Shaping a nanobody to a heavy-metal-associated domain

The surface this nanobody covers takes in the end of a helix, neighbouring strands and their adjoining loops on a heavy-metal-associated domain-containing protein from Balneolaceae. The outcomes below are calculated shifts in binding, read from modelled structures, and none has been measured.

The target, possibly one domain of a longer protein: MGSIEVYKTDVEDRVTAKSIVDTIRQSLPNCNPSFDLEDCDKVLRVESLNDEINESKIRNILQDYGYHMENLP

The starting nanobody: QVQLQESGGGLVEAGGSLRLSCLGSGLTFSEYLMGWFRQAPGKEREFVASITRDGDDTNYADSVKGRFTISRDNAKNTVYLQMSSLKPEDTAVYYCAGLARSGTNVWGQGTQVTVSS

In silico complex, binder last:
């Protein structure tokens, strides 16, 4: 079952956002992440074709880069 | 009625090549993240490859990197999986899947690939 999750983040830099996207793709190869940095919430959108999204792993990746992630209401 | 139809499966000797096709109907293909999955007898379905809507990015399972190539032609509503250097462990039913930005998720019925030694 495919799924989509949307998260609020504090990532603001495009170069860093690209690095985070690349790291997520390497760690979760069936996920397609993207940032909307023009959004006031600096949204990270994650799409998965088959599986539930491993939110804890994504949060840990952001934390390793020094950033935070929370579910949007 | 949104549908995906795989084709191109068959019997091939180890070391050989096959090209799988997945044709979409009843959908705007360019809006779909597309991918291939496979399921061998007695095993769970596993991810093989994915490709973004415009084709800019691809991803592969470690077991197929360097041997398989995913591509798409949005004008033809088709995604492809070029398989080379095939091994007996690649034997499986291969499924095409798509995910729209809306969250709509579609799957094909699968095509059998059998690799003999």
């Amino acid at each position: 079952m495919g799924s989509i999750e949307v998260y609020k983040t504090d990532v603001e830099d495009r170069v860093t956002a690209k690095s985070i996207v690349d790291t997520i793709r390497q760690s979760l190869p069936n996920c397609n992440p993207s940032f909307d940095l023009e959004d006031c919430d600096k949204v990270l959108r994650v799409e998965s074709l088959n599986d539930e999204i491993n939110e804890s792993k994504i949060r840990n990746i952001l934390q390793d880069y020094g950033y935070h992630m929370e579910n949007l209401p | 009625q949104v549908q995906l139809q795989e084709s191109g499966g068959g019997l091939v000797e180890a070391g050989g090549s096959l090209r799988l096709s997945c044709l979409g109907s009843g959908l705007t293909f360019s809006e779909y993240l597309m991918g291939w999955f496979r399921q061998a007898p007695g095993k769970e379905r596993e991810f093989v490859a994915s490709i973004t809507r415009d084709g800019d990015d691809t991803n592969y399972a470690d077991s197929v990197k360097g041997r398989f190539t995913i591509s798409r032609d949005n004008a033809k509503n088709t995604v492809y999986l070029q398989m080379s250097s095939l091994k007996p462990e690649d034997t499986a039913v291969y499924y095409c899947a798509g995910l729209a930005r809306s969250g709509t998720n579609v799957w094909g019925q699968g095509t059998q690939v059998t690799v003999s030694s």

Numbering is sequential along each chain and follows no antibody scheme. At the start, the binder's L33 and framework residues F37, F47 and W107 cover the target's P29, N30, N32, L49 and N50. In CDR2, R53 forms a salt bridge with target E47, D57 rests against target R25, and N59 meets target P29. CDR3 reaches target G2, R45 and E47. Each trial makes swaps in the binder and is compared with the template, the best design up to that point.

The first trial, G35L+G103F, comes out far behind in the prediction. In the template, G35 in CDR1 grazes target L49 and G103 in CDR3 grazes target I4. The variant has no reliable docking position. Glycine fits tight spaces and unusual backbone angles, so either large replacement could be disruptive.

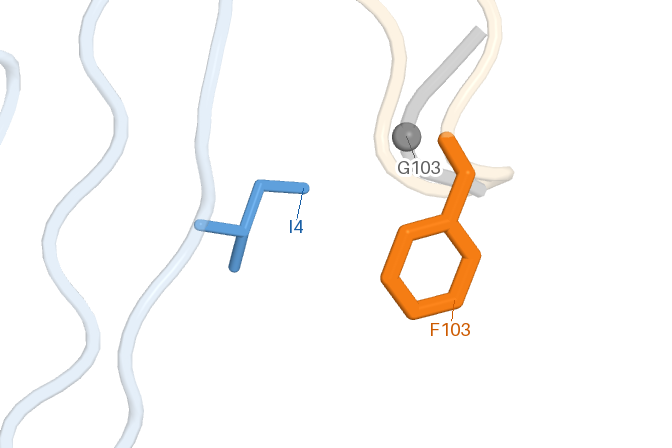
G103F near target I4, overlaid on the template's pose, with the old side chain gray, the new one orange and target residues blue. Each close-up shows one of several predicted models, with close polar atoms joined by dashes; the description keeps to bonds found in a majority of the models.

L33I+N59T is far inferior by the score. L33 lies against target N32 and L49, while N59 touches target P29 and hydrogen-bonds to its backbone. Both replacements branch close to the main chain and may fail to reproduce that fit, though the modelled complex is too uncertain to tell.

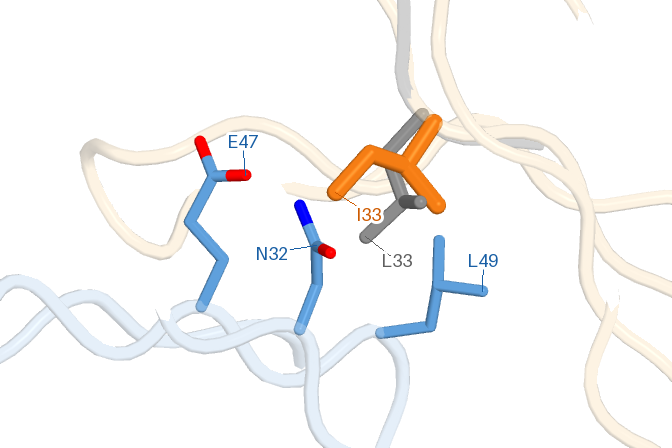
L33I beside target N32, E47 and L49, overlaid on the template's pose.

T52S+G98Y is expected to hurt. Serine gives up threonine's faint contact with target R25 and N32, and tyrosine in CDR3 only brushes target L49, as glycine did. Binder F47 moves from target P29 and N30 to N50, binder N59 stops packing against P29, and binder L33 gains target E47 and S48. The nanobody appears to shift away from the proline loop.

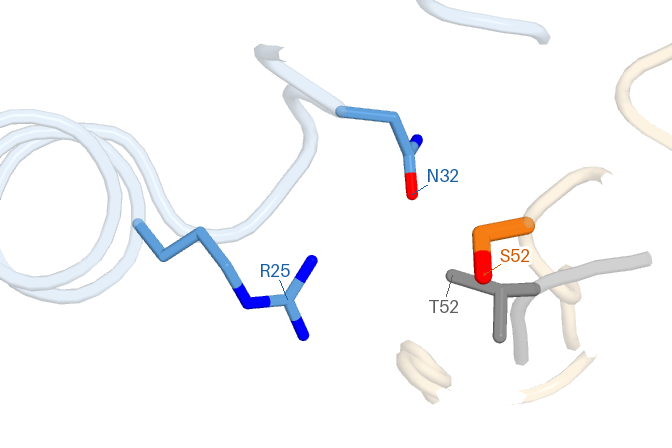
T52S with target R25 and N32.

With T52N+D57V, the design falls far behind in the prediction and has no dependable pose. Both CDR2 positions face target R25, T52 loosely and D57 more closely. Valine removes a negative charge beside that arginine, a plausible cost, although the asparagine may also contribute.

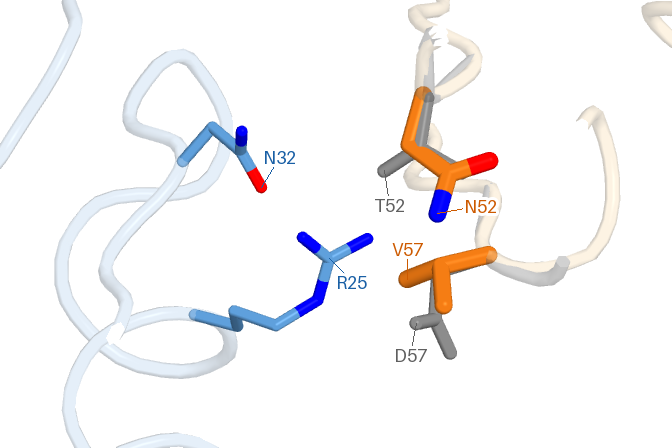
D57V and T52N near target R25 and N32, superimposed on the template's pose.

T52I+D57Q is expected to hurt greatly. Glutamine keeps position 57 polar but again removes the charge next to target R25, while isoleucine replaces threonine's hydroxyl with hydrocarbon. No convincing complex emerges, and the two effects cannot be separated.

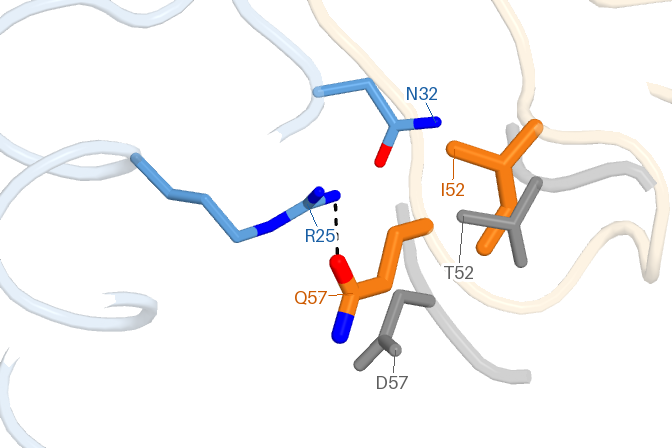
D57Q and T52I with target R25 and N32.

By the score, G35A+G103S is much inferior. These are modest additions to the glycines near target L49 and I4, yet the binder's placement again becomes uncertain. At least one of the two sites probably needs glycine's small size or backbone freedom.

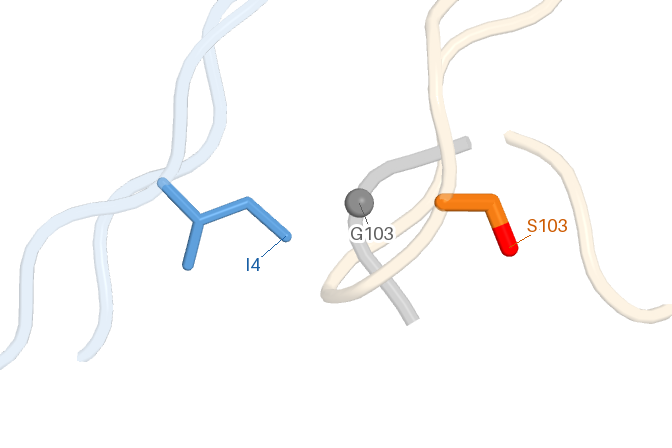
G103S near target I4, placed on the template's pose.

L33F+A97V comes out ahead in the prediction. F33 keeps leucine's contacts with target N32 and L49 and adds N30 and C31. In CDR3, V97 presses against target L49, which alanine only grazed. Binder L99 also gains target S48, while binder N59 loses its hydrogen bond to the target's P29 backbone. A broad ring and a larger aliphatic group plausibly fill the interface better. Both swaps enter the template.

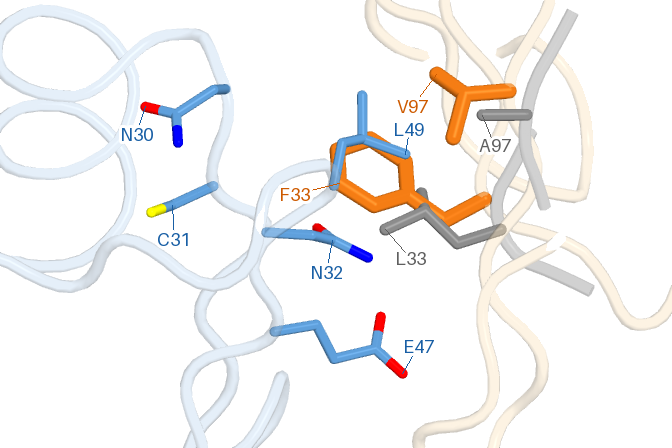
L33F and A97V among target N30, C31, N32, E47 and L49.

The next trial, N59M+G103Y, is far inferior by the score. In this template, N59 hydrogen-bonds to the backbone of target R25, and the backbone of G103 bonds to target S3. Methionine cannot supply the first bond, and tyrosine may distort the loop that supplies the second. The variant cannot be placed with confidence.

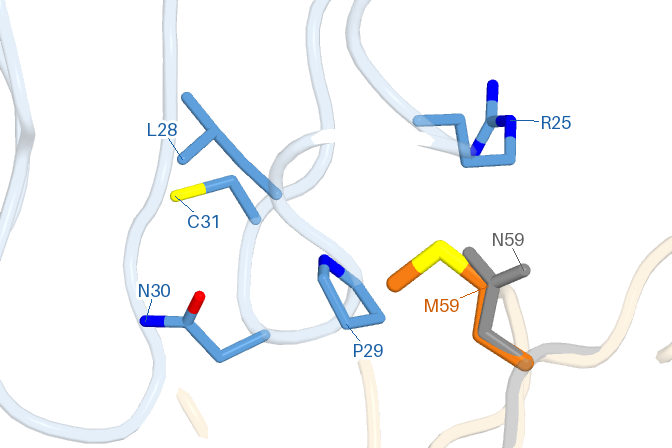
N59M near target R25, P29 and N30, overlaid on the template's pose.

F33Y+D57E is expected to hurt severely, and its pose is unresolved. Tyrosine adds a hydroxyl to the ring covering target N30, C31, N32 and L49. Glutamate keeps the charge beside target R25 but carries it farther out. Even these conservative changes may be too long for the available space, though only one need be at fault.

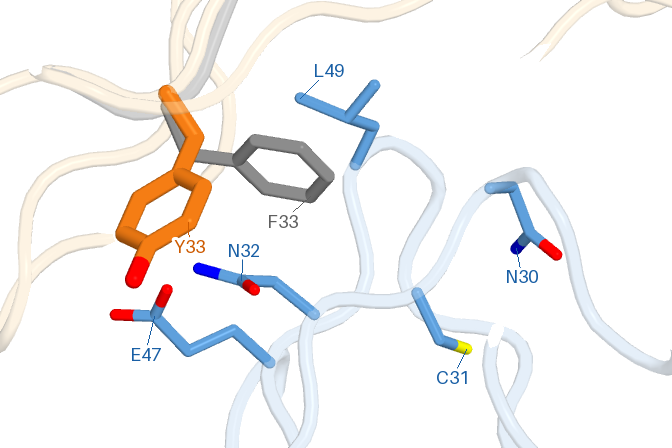
F33Y beside target N30, C31, N32, E47 and L49, superimposed on the template's pose.

G35R+L99A lands well behind in the prediction, without a credible docked arrangement. Arginine puts a long, charged chain where glycine sits near the hydrophobic target L49. Alanine removes most of the CDR3 side chain that lies against target E47 and S48. Crowding and lost packing are both possible causes.

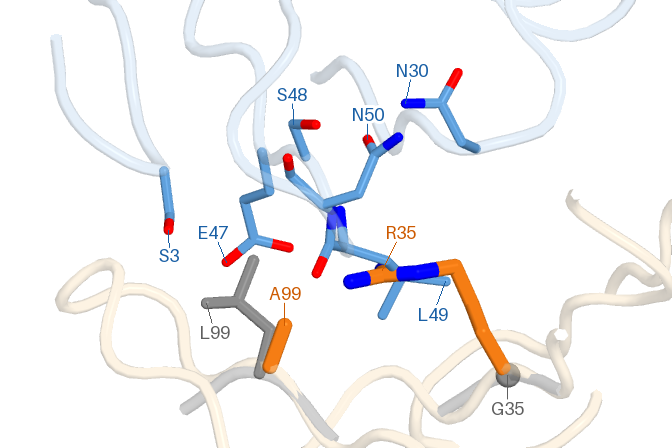
L99A and G35R near target E47, S48, L49 and N50, placed on the template's pose.

For F33E+N59T, the result is much inferior by the score. Glutamate replaces the ring against target L49 with a charge that is costly to bury, and threonine may not reach the target's R25 backbone as asparagine does. With no trustworthy pose, both explanations remain inferences.

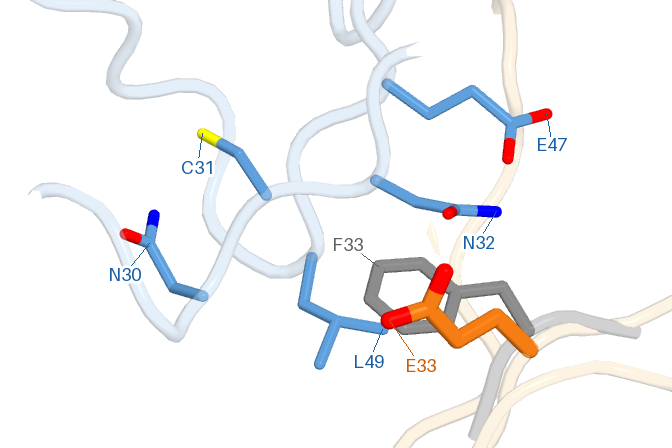
F33E near target N30, C31, N32, E47 and L49, overlaid on the template's pose.

N59Q+L99V is expected to help. Q59 trades asparagine's hydrogen bond for packing along target R25 and Q26 as well as P29. V99 touches target E47 and S48 more lightly than leucine did. Binder F33 now reaches target R25 and binder S50 hydrogen-bonds to it, although binder D57 stops packing there. Binder N105 gains a bond to the target's S48 backbone. The longer amide and smaller valine may together let the binder settle against the helix, and both join the template.

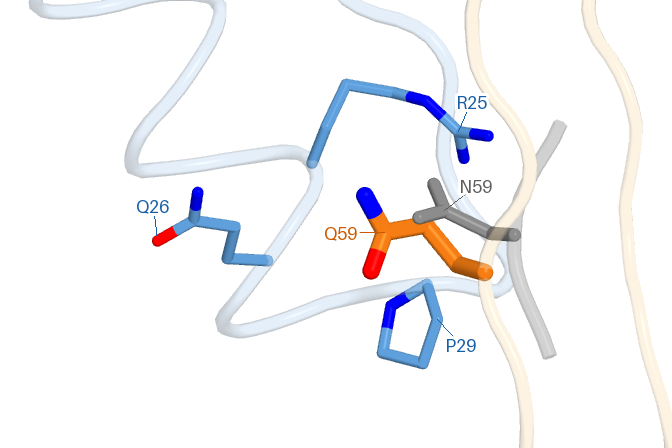
N59Q with target R25, Q26 and P29.

T52Y+N105H comes out far behind in the prediction. Y52 packs and hydrogen-bonds with target R25 and N32, which threonine scarcely reached. In CDR3, H105 keeps asparagine's bonds to the backbone of target S48 and L49 and adds one to target D51. It now packs against target S3 without hydrogen-bonding to it, and binder Q59 loses target Q26. These small losses do not readily explain the result, and added contacts evidently need not mean a better design.

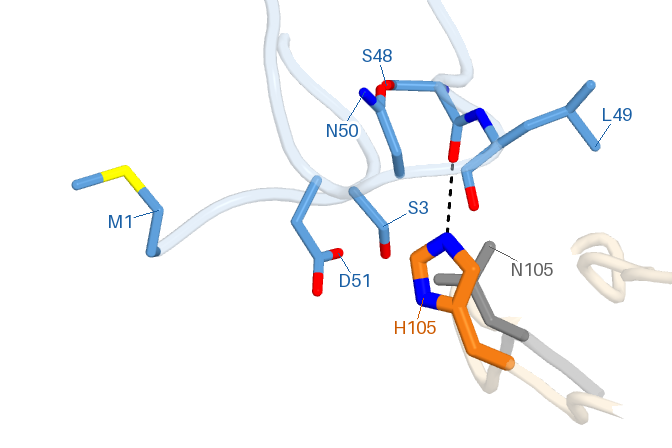
N105H among target S3, S48, L49, N50 and D51.

I51T+G98S proves greatly inferior by the score and yields no secure pose. I51 in CDR2 has only marginal contact with target R25, as G98 has with target L49, so the contacts explain little. Position 51 usually faces a nanobody's core, where a polar threonine could weaken support for the loop.

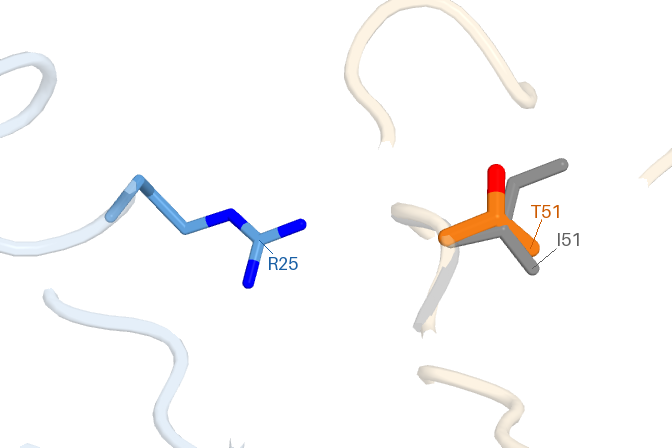
I51T near target R25, superimposed on the template's pose.

The pair S50Y+S102G is expected to hurt badly. S50 in CDR2 hydrogen-bonds to target R25 and the target's P29 backbone, whereas S102 in CDR3 only skims target I4 and R45. Tyrosine probably cannot put its hydroxyl where serine does, and glycine may loosen CDR3. The modelled placement is unreliable.

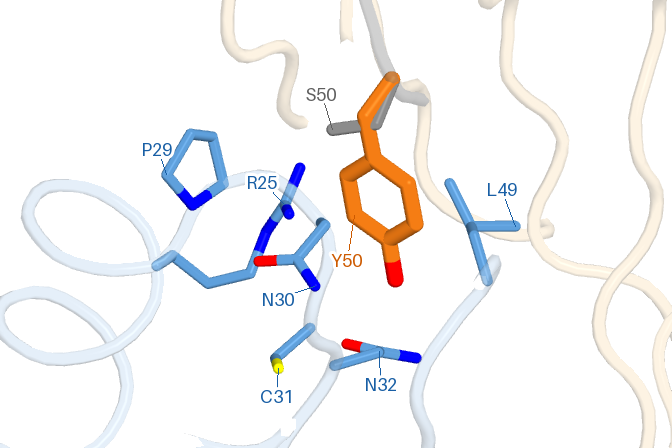
S50Y near target R25, P29, N30 and N32, placed on the template's pose.

M34A+R101Y is superior by the score. Position 34 in CDR1 remains barely in reach of target L49, and Y101 in CDR3 keeps arginine's backbone hydrogen bond to target R45. The gains lie elsewhere, as binder F33 and V99 now pack against target E47. Removing a positive charge near R45 may ease repulsion, or alanine may let CDR1 adjust. Both swaps are carried forward.

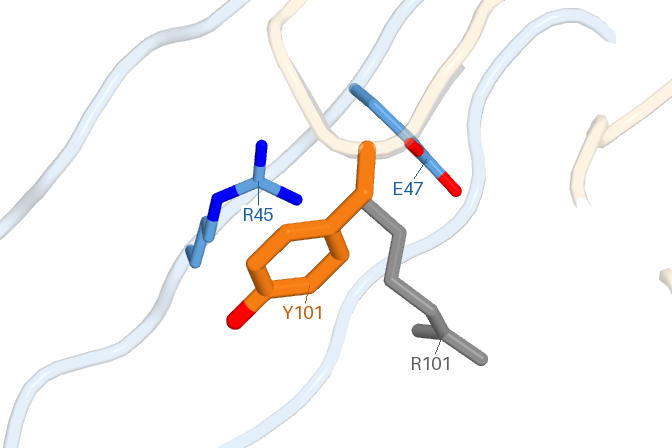
R101Y with target R45 and E47.

F33W+D57K finishes far behind in the prediction, with no well-defined complex. In the template, F33 is surrounded by target residues from R25 to L49, and D57 now forms a salt bridge with R25. Tryptophan may overfill the first site, while lysine turns attraction into likely repulsion at the second.

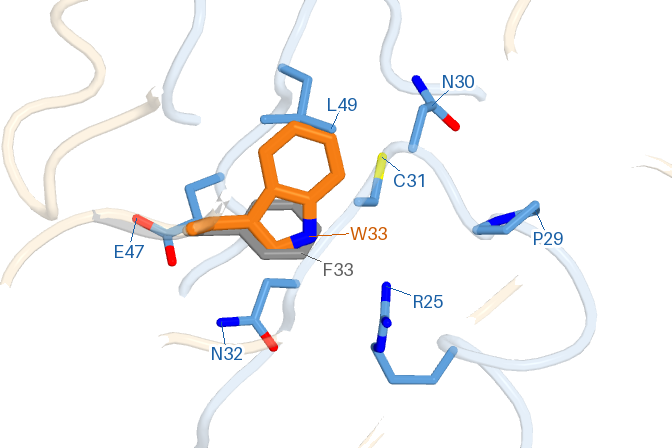
F33W among target R25, N30, C31, N32, E47 and L49, overlaid on the template's pose.

Q59D+A100L is expected to hurt a great deal. Aspartate is shorter than the glutamine spanning target R25, Q26 and P29, and leucine adds bulk in CDR3 where alanine just brushes target E47. The pose is again doubtful. Placing an acid near an arginine is no guarantee of a gain.

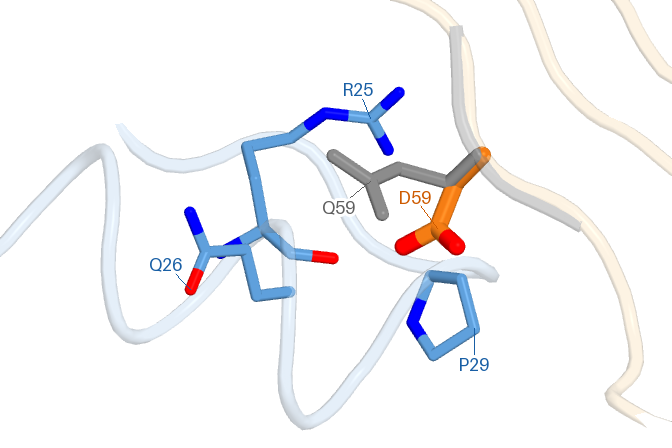
Q59D beside target R25, Q26 and P29, superimposed on the template's pose.

T52S+V97A comes out about level in the prediction, and the template stays. S52 loses the faint contact with target R25 and N32, and A97 draws back from target L49. Binder F33 loses target E47, but binder V99 gains target S48 and the backbone of binder D57 bonds to target R25. Valine at 97 thus seems dispensable here. The result also suggests that G98Y was the costlier partner of T52S earlier, although the template has since changed.

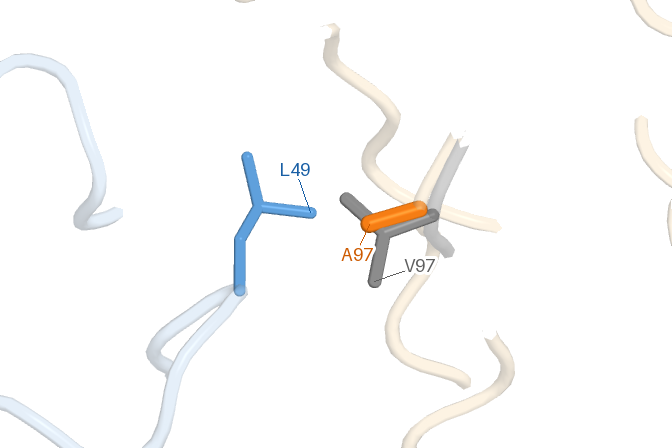
V97A beside target L49.

The best design carries L33F, M34A, N59Q, A97V, L99V and R101Y. It is far superior to the start by the score, and its interface is modelled with confidence.

Its sequence: QVQLQESGGGLVEAGGSLRLSCLGSGLTFSEYFAGWFRQAPGKEREFVASITRDGDDTQYADSVKGRFTISRDNAKNTVYLQMSSLKPEDTAVYYCVGVAYSGTNVWGQGTQVTVSS

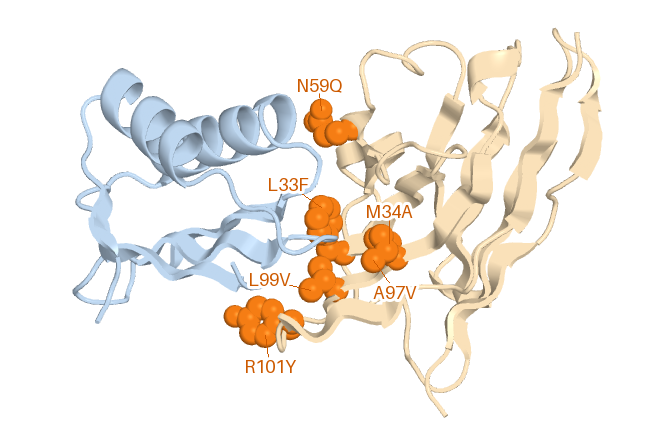
The whole final complex, with the target pale blue, the binder pale orange and side chains that differ from the start as orange spheres.

The predictions favor a binder with a hydrophobic centre and well-placed polar groups around it. Phenylalanine at 33 spans target R25, N30, C31, N32, E47 and L49. Framework F37, F47 and W107 cover the target's two loops, and small aliphatic residues at 97 and 99 meet target L49 and E47. Around target R25, the preferred binder residues are a small hydroxyl at 50, aspartate at 57 and glutamine at 59. Binder R53 pairs with target E47, the backbones of binder Y101 and G103 bond to target R45 and S3, and binder N105 bonds to target S3, S48 and L49.

The predictions argue against replacing the glycines at 35, 98 and 103, removing or lengthening the acid at 57, adding bulk at 50 or 52, and putting a charge, a hydroxyl or a larger ring at 33. Since every trial pairs two swaps, these preferences are best supported where several different combinations point the same way.